The surface this binder covers is a stretch of β-sheet and an adjoining loop on a DUF3237 family protein from Betaproteobacteria. The strands display valine, leucine and alanine side chains, with charged residues around them, while the loop offers small polar residues and exposed backbone. Every structure and binding effect described here is inferred by computation, and none is measured.

Target sequence: MSTMTSTAPMSTTPSSDRPTPRRLDGMRFDGVVLECGKTSGDADTISFADGRFRSSACDRYGYSDGAYTATESEGGIAFEAETESAKYGKLLWRGVVRGPRLDGTLTMMRDGQPAGEKWVLAGRV

Starting design, a 71-residue minibinder: SKVERVVERYARKFREMGADVWFILPREDEKGPVFIMLFKVNGKYRGVTLPAKLSEEEMVEKIIEFLKSLQ

Computed backbone of the complex, before any changes:
Amino acid sequence: MSTMTSTAPMSTTPSSDRPTPRRLDGMRFDGVVLECGKTSGDADTISFADGRFRSSACDRYGYSDGAYTATESEGGIAFEAETESAKYGKLLWRGVVRGPRLDGTLTMMRDGQPAGEKWVLAGRV
Amino acid sequence: SKVERVVERYARKFREMGADVWFILPREDEKGPVFIMLFKVNGKYRGVTLPAKLSEEEMVEKIIEFLKSLQ
Repeated sequence: MSTMTSTAPMSTTPSSDRPTPRRLDGMRFDGVVLECGKTSGDADTISFADGRFRSSACDRYGYSDGAYTATESEGGIAFEAETESAKYGKLLWRGVVRGPRLDGTLTMMRDGQPAGEKWVLAGRV
Repeated sequence: SKVERVVERYARKFREMGADVWFILPREDEKGPVFIMLFKVNGKYRGVTLPAKLSEEEMVEKIIEFLKSLQ
């Protein structure tokens, strides 16, 4: 198995050089969220609907869905989303969808800046 | 790849130990490239980190040691 690096810059392809926030709508992934350095992860369902991203693993912490953006890149669709809990603040989700597979990260935000460790996000349709 | 061959050759053995290979994620840590191999075990997701430099035999040994530690 392999994953693609989700870093291709938006600079030269006219039809894909802007975010397209509904590009992933309708997709749902069986997934996991795993804190870096740990061996036990939380089961997750990752879904994109109506321009919004949701991670079910975060429900118990008071997070709801959040707007996402998506950009076509070589080999996949890169996405970025923010979700927020009144109790725990914002989470920044970044990743790439390649066919039926999702590979990404989750970072806590503090005072508008990434803070703390990155978590692994993985999913399969 | 080397980690894909490990799965091809040993997935049945891992399954007999109660672990279904679910996903393999390439990552980079402080000491260089690694793979995180994710298993489903008793309805839970468990992951073991395998330095990419390990031989197939070393990967298998590390995986088996990890799976035994879950029992």

At the start, the binder's first strand lays Trp22, Phe23 and Leu25 around target Ala122, and its Arg27 forms a salt bridge with target Asp103. On the third strand, binder Tyr45 and Gly47 make backbone hydrogen bonds with target Gly41 and Thr39, respectively. Each step makes one substitution in the working design, meaning the best binder so far, and is judged against it.

Does Tyr45Leu cost us anything in binding to the target?

Prediction: Yes, binding weakens. Binder Tyr45 rests against target Val32 and Ala43, and with leucine the binder cannot be placed reliably. Leucine has the same backbone hydrogen-bonding groups, so the loss may reflect the reach and flat face of the missing ring. Tyrosine stays.

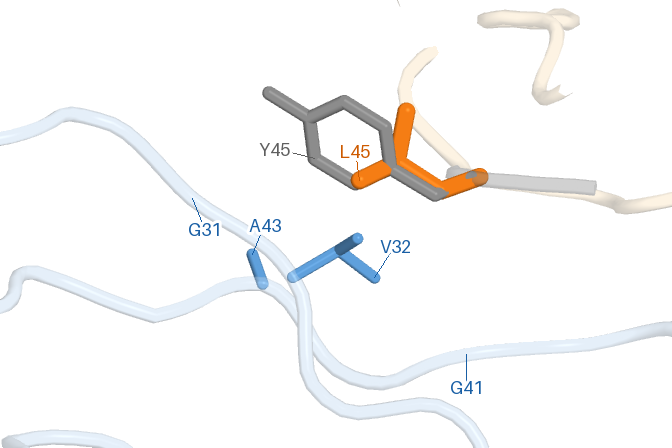
Tyr45Leu is overlaid on the earlier pose, with the old side chain gray, the new one orange, and target Gly31, Val32, Gly41 and Ala43 blue. Each close-up shows one of several predicted models, with close polar atoms joined by dashes; some don't hold up in repeat predictions, and the text doesn't count them.

Is binding lower or higher after Ile24Phe?

Prediction: Neither; it is essentially the same. Binder Ile24 lies in the first strand but makes no lasting contact with the target. Side chains alternate sides along a strand, so it plausibly faces away. The variant's placement is uncertain, and we keep isoleucine.

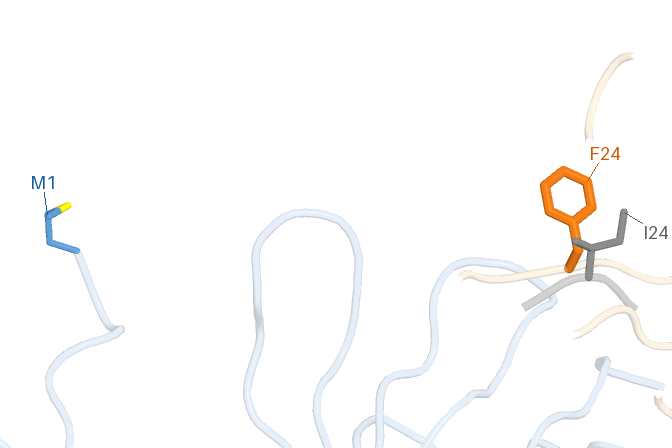
Ile24Phe is shown with target Met1.

Can you tell me whether Glu4Leu damages the interface?

Prediction: Binding likely holds. Glu4, in the binder's first helix, has no regular partner on the target, which may be why its charge is dispensable. The leucine variant yields no dependable model of the complex and is not carried forward.

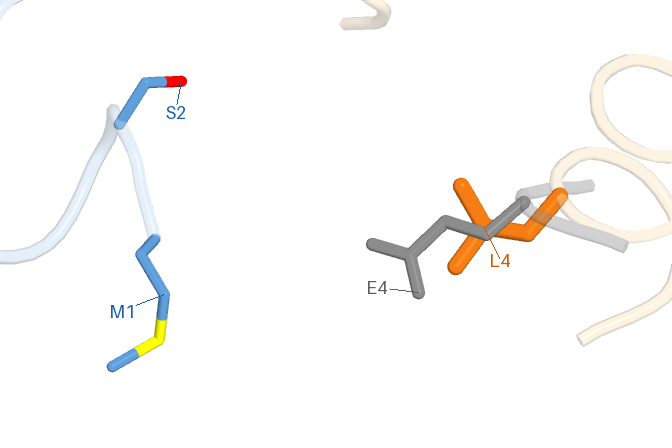
Glu4Leu is shown with target Met1 and Ser2.

Can we order Asp29Glu without worrying about losing binding?

Prediction: No, binding likely drops. This binder loop residue keeps its charge and lengthens by one methylene. Aspartate has no consistent target contact, and the variant has no well-defined placement, so the contacts leave the loss unexplained. Aspartate stays.

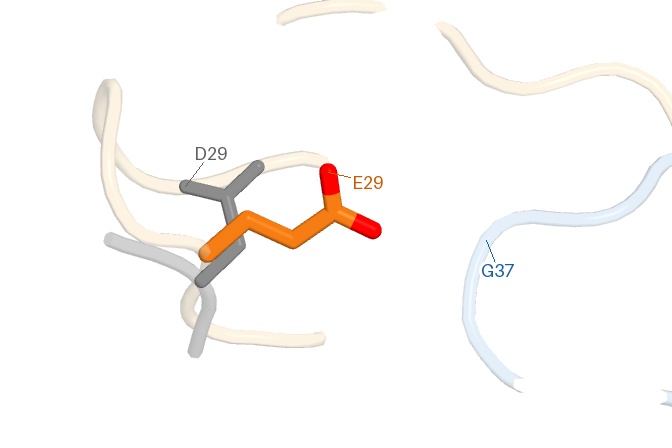
Asp29Glu is shown with target Gly37.

Would Arg27Val count as an affinity-maturing change?

Prediction: Yes, affinity rises by a large margin. Binder Arg27 gives up its salt bridge to target Asp103 and its hydrogen bond to the Gly104 backbone, and valine only grazes target Cys36, Lys118 and Val120. Elsewhere, however, binder Phe23 gains packing against target Asp103, binder Leu25 against target Val120, and binder Ile36 against target Cys36. A short, β-branched residue suits a strand and may let the surfaces settle together. This becomes the working design.

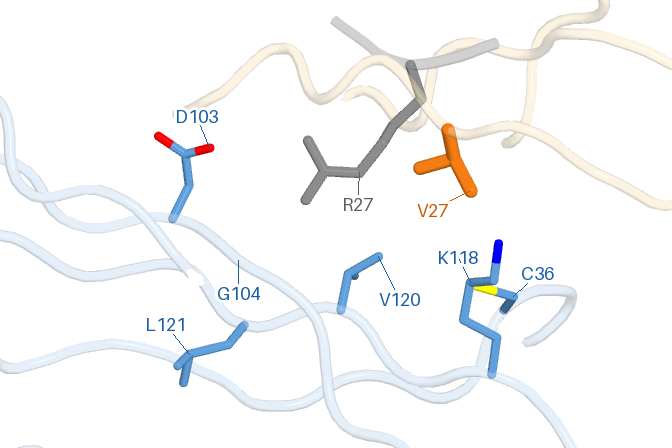
Arg27Val is shown with target Cys36, Asp103, Gly104, Lys118 and Val120.

Would Leu38Ile make the binder bind any differently from the working design?

Prediction: Yes, more strongly. On the binder's second strand, leucine only brushes target Val32, Leu34 and Ala122, whereas isoleucine sits firmly against Val32 and Leu34. Branching nearer the backbone seems to fit this nonpolar patch. The backbone hydrogen bond from binder Trp22 to target Arg124, seen at the start, appears again, while binder Phe23 and Ile36 let go of target Asp103 and Cys36, respectively. We carry Ile38 forward with Val27.

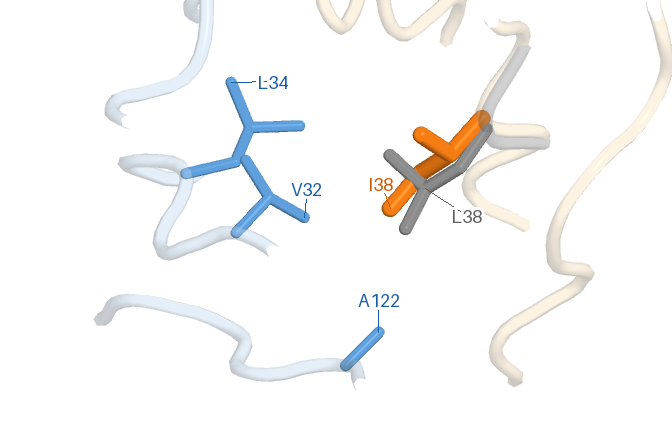
Leu38Ile is shown with target Val32, Leu34 and Ala122.

Does Val3Ile cost us any binding?

Prediction: No cost; binding holds. Neither side chain engages the target steadily from the binder's first helix, so the extra carbon presumably has little to act on. The working design keeps valine.

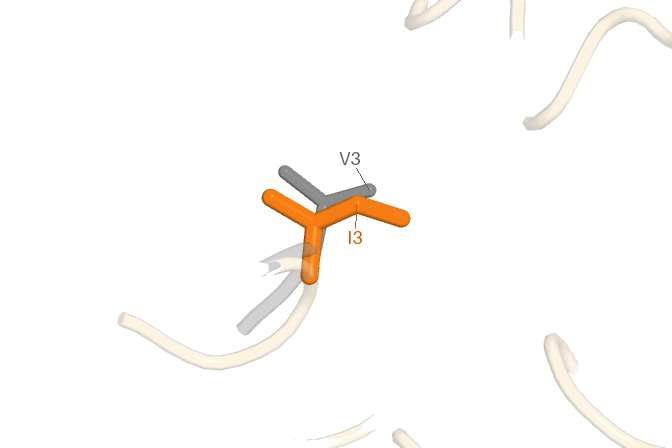
Val3Ile is shown with no target residue near enough to draw.

Is binding lower or higher after Phe66Tyr?

Prediction: Lower. From the binder's second helix, either ring lies against target Thr39, so the contacts do not account for the difference. The added hydroxyl might lose water without finding a partner, but that is conjecture. Phenylalanine stays.

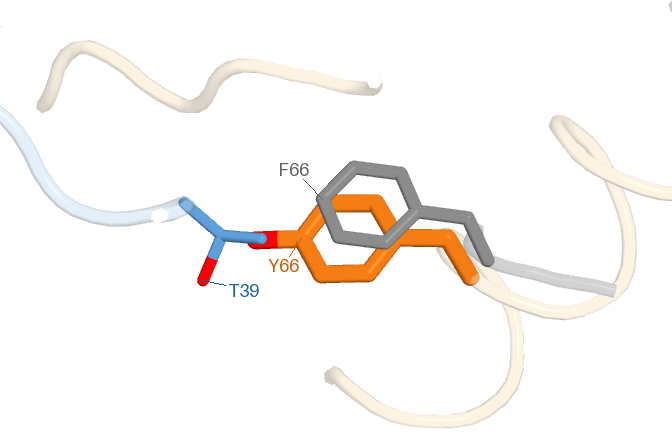
Phe66Tyr is shown with target Thr39.

Would you say that Phe23Trp damages the interface?

Prediction: Yes, binding likely suffers badly. Binder Phe23 lies against target Arg101, Ala122, Gly123 and Arg124. Tryptophan loses Gly123 but adds packing and a hydrogen bond with target Asp103. Meanwhile binder Leu25 gains target Ala122, and binder Tyr45 loses target Gly31. The larger ring may shift how the sheet sits, at a price the new contacts cannot repay. We keep phenylalanine.

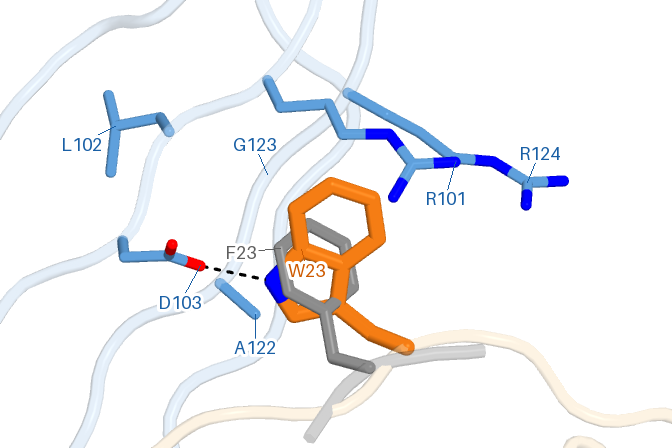
Phe23Trp is shown with target Arg101, Asp103, Ala122, Gly123 and Arg124.

Can we order Phe23Leu and count on keeping our binding?

Prediction: No, binding likely drops sharply. Without the ring that meets target Ala122, Gly123 and the nearby arginines, no convincing bound arrangement emerges. Since a larger and a smaller side chain both fare poorly, the site appears to suit phenylalanine's size and flatness, and it stays.

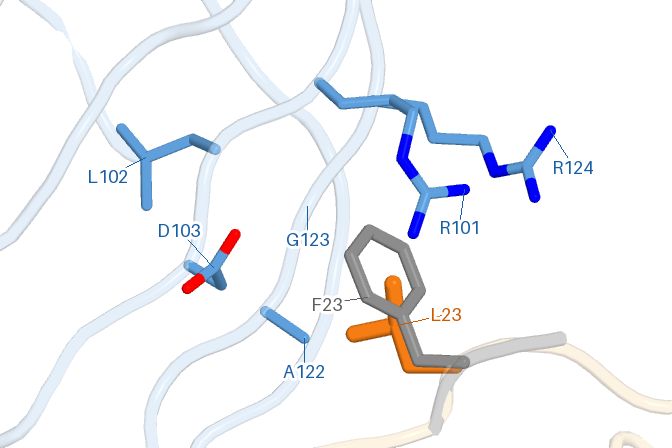
Phe23Leu is overlaid on the earlier pose, with target Arg101, Asp103, Ala122, Gly123 and Arg124.

Would Gly47Gln be considered an affinity-maturing change?

Prediction: No, it erodes affinity severely. Binder Gly47 pairs backbone to backbone with target Thr39, and the glutamine variant cannot be positioned with any certainty. Such a close approach probably leaves little room for a side chain. Glycine stays.

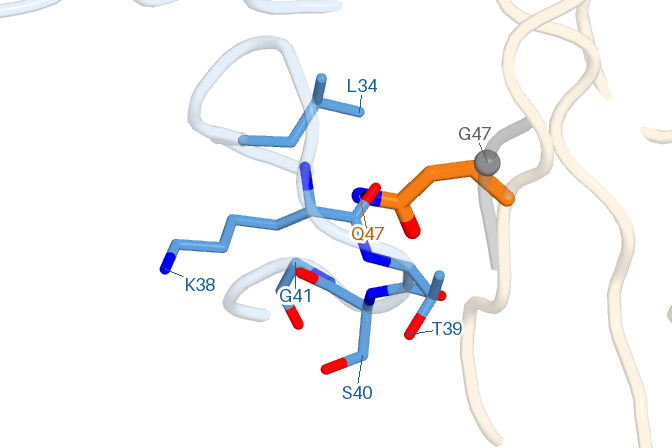
Gly47Gln is shown with target Leu34, Lys38, Thr39, Ser40 and Gly41.

Would Leu25His leave the binder holding the target any differently?

Prediction: Yes, far more weakly. Binder Leu25 presses against target Asp103 and Val120. Histidine keeps Val120 and trades the Asp103 packing for a hydrogen bond to the target's Gly104 backbone. That bond may not cover the cost of burying a polar ring, and we retain leucine.

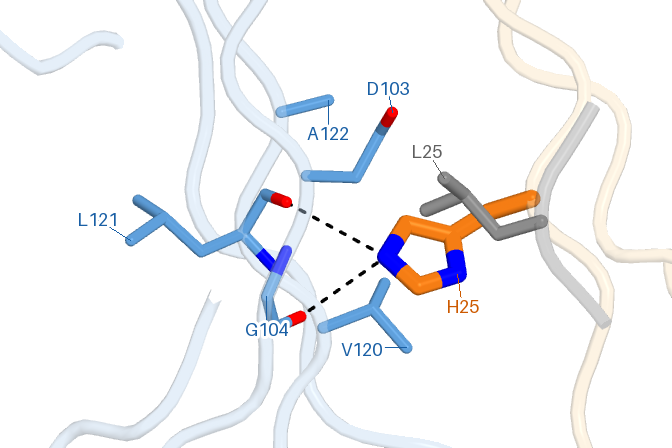
Leu25His is shown with target Asp103, Gly104, Val120 and Ala122.

Does Ile36Met cost us anything in binding?

Prediction: Yes, a great deal. Ile36, on the binder's second strand, meets target Val120, while methionine goes to target Leu34 instead. Binder Phe23 gains contact with target Asp103, and binder Ile24 a backbone hydrogen bond to target Arg101. These apparently cannot make up for replacing a compact, branched group on Val120 with a flexible chain. Isoleucine stays.

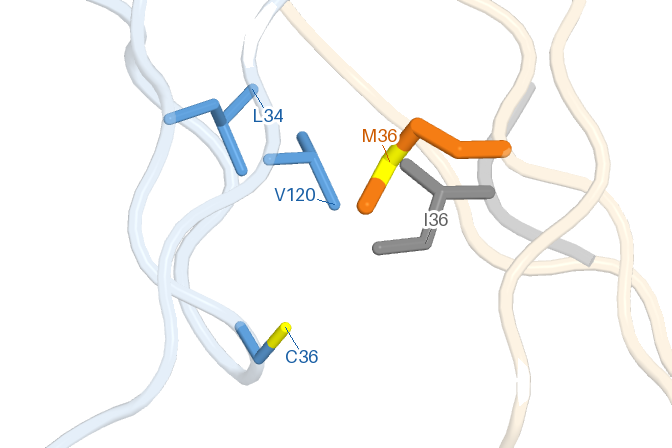
Ile36Met is shown with target Leu34, Cys36 and Val120.

Is binding lower or higher after Gly47Leu?

Prediction: Much lower. The variant has no trustworthy placement, so we cannot tell whether the backbone bond to target Thr39 survives. Polar glutamine and nonpolar leucine both do badly here, which points to bulk or backbone geometry as the cause. We keep glycine.

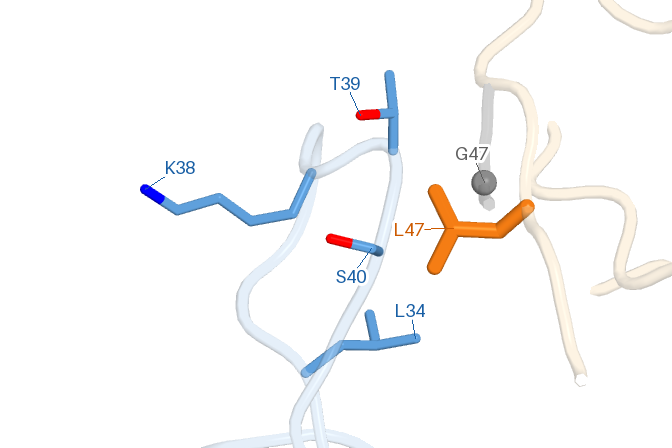
Gly47Leu is shown with target Leu34, Lys38, Thr39 and Ser40.

Can you tell me whether Ile38Phe harms the interface?

Prediction: Yes, binding likely suffers greatly. Binder Ile38 fits against target Val32 and Leu34, whereas phenylalanine leaves the complex poorly defined. Leucine, isoleucine and phenylalanine are all hydrophobic, so shape probably separates them, with the ring too bulky for the space. Isoleucine stays.

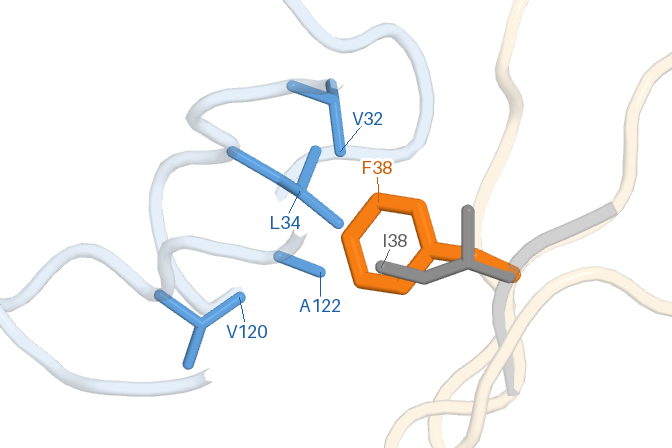
Ile38Phe is overlaid on the earlier pose, with target Val32, Leu34, Val120 and Ala122.

Can we order Trp22Glu without worrying about losing binding?

Prediction: Yes, binding should improve. Binder Trp22 covers target Gly31, Val32, Ala122, Gly123 and Arg124, and glutamate retains only the backbone hydrogen bond to Arg124. But binder Phe23 now reaches target Gly31 and Val32, and binder Leu25 reaches target Ala122, suggesting that removing the indole makes room for its neighbours. A negative charge near Arg124 might also help, although no salt bridge appears. Glu22 joins the working design.

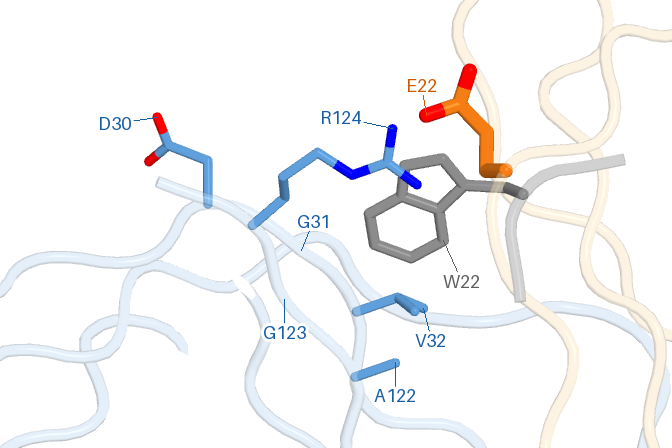
Trp22Glu is shown with target Gly31, Val32, Ala122, Gly123 and Arg124.

Would Val27Arg count as an affinity-maturing change?

Prediction: No, affinity falls steeply. Binder Val27 makes only glancing contact with target Lys118 and Val120, yet restoring arginine leaves no clear binding mode. This agrees with the earlier step at this position: a long, positive side chain may crowd the site or be repelled by Lys118. Valine stays.

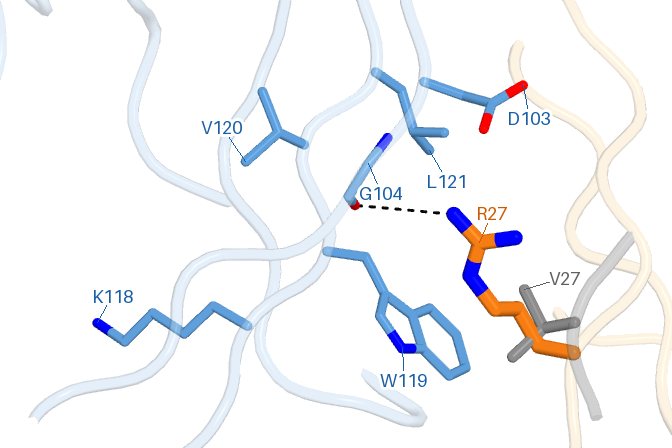
Val27Arg is shown with target Asp103, Gly104, Lys118 and Val120.

Would Arg46Tyr make the binder bind any differently from the working design?

Prediction: No, essentially no differently. Arg46, on the binder's third strand, hydrogen-bonds to target Ser40. Tyrosine only skims target Thr39 and Ser40, and binder Ile38 loses its contact with target Leu34. The contacts do not reveal why these losses are tolerated. With nothing gained, we keep arginine.

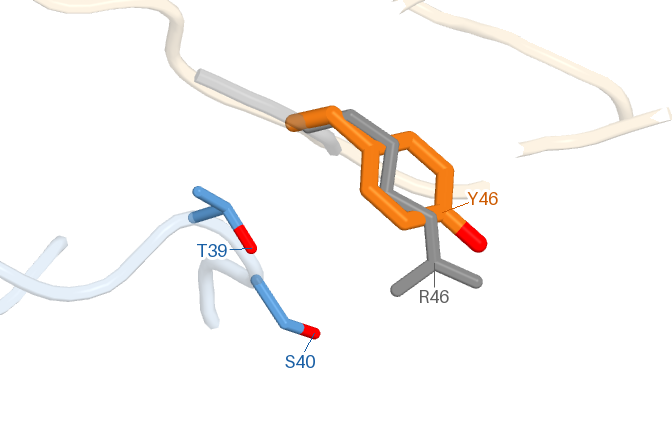
Arg46Tyr is shown with target Thr39 and Ser40.

The best design of the series is therefore Trp22Glu+Arg27Val+Leu38Ile. It is predicted to bind far better than the start, and its interface is modelled with confidence.

Final sequence: SKVERVVERYARKFREMGADVEFILPVEDEKGPVFIMIFKVNGKYRGVTLPAKLSEEEMVEKIIEFLKSLQ

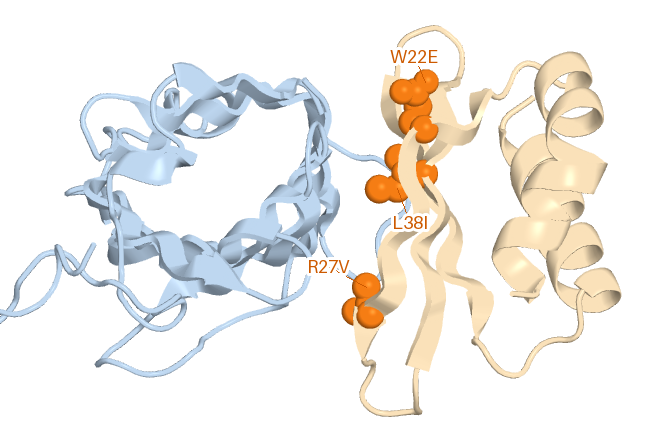
The whole final complex shows the target in pale blue, the binder in pale orange, and the side chains changed by Trp22Glu+Arg27Val+Leu38Ile as orange spheres.

What, then, does this target want from a binder? The predictions favor a closely fitted hydrophobic sheet. Binder Phe23 supplies a medium-sized ring over target Gly31, Val32, Ala122 and Gly123, and binder Leu25 an aliphatic chain over target Asp103, Val120 and Ala122. The binder's β-branched Ile36 and Ile38 together cover target Val120, Val32 and Leu34. Along the target's loop, the models favor backbone pairing through an aromatic binder Tyr45 and an unobstructed Gly47, with binder Phe66 against target Thr39.

Beside this core, the predictions prefer less bulk on the binder: glutamate over tryptophan at position 22, and valine over arginine at 27, even at the price of a salt bridge. Binder positions 3, 4, 24 and 46 tolerate the substitutions tried. The models argue against leucine or tryptophan at 23, a polar ring at 25, glutamate at 29, methionine at 36, phenylalanine at 38, leucine at 45, a bulky residue at 47 and a hydroxyl on the ring at 66. Above all, they favor preserving the fit of the nonpolar core over adding a hydrogen bond within it.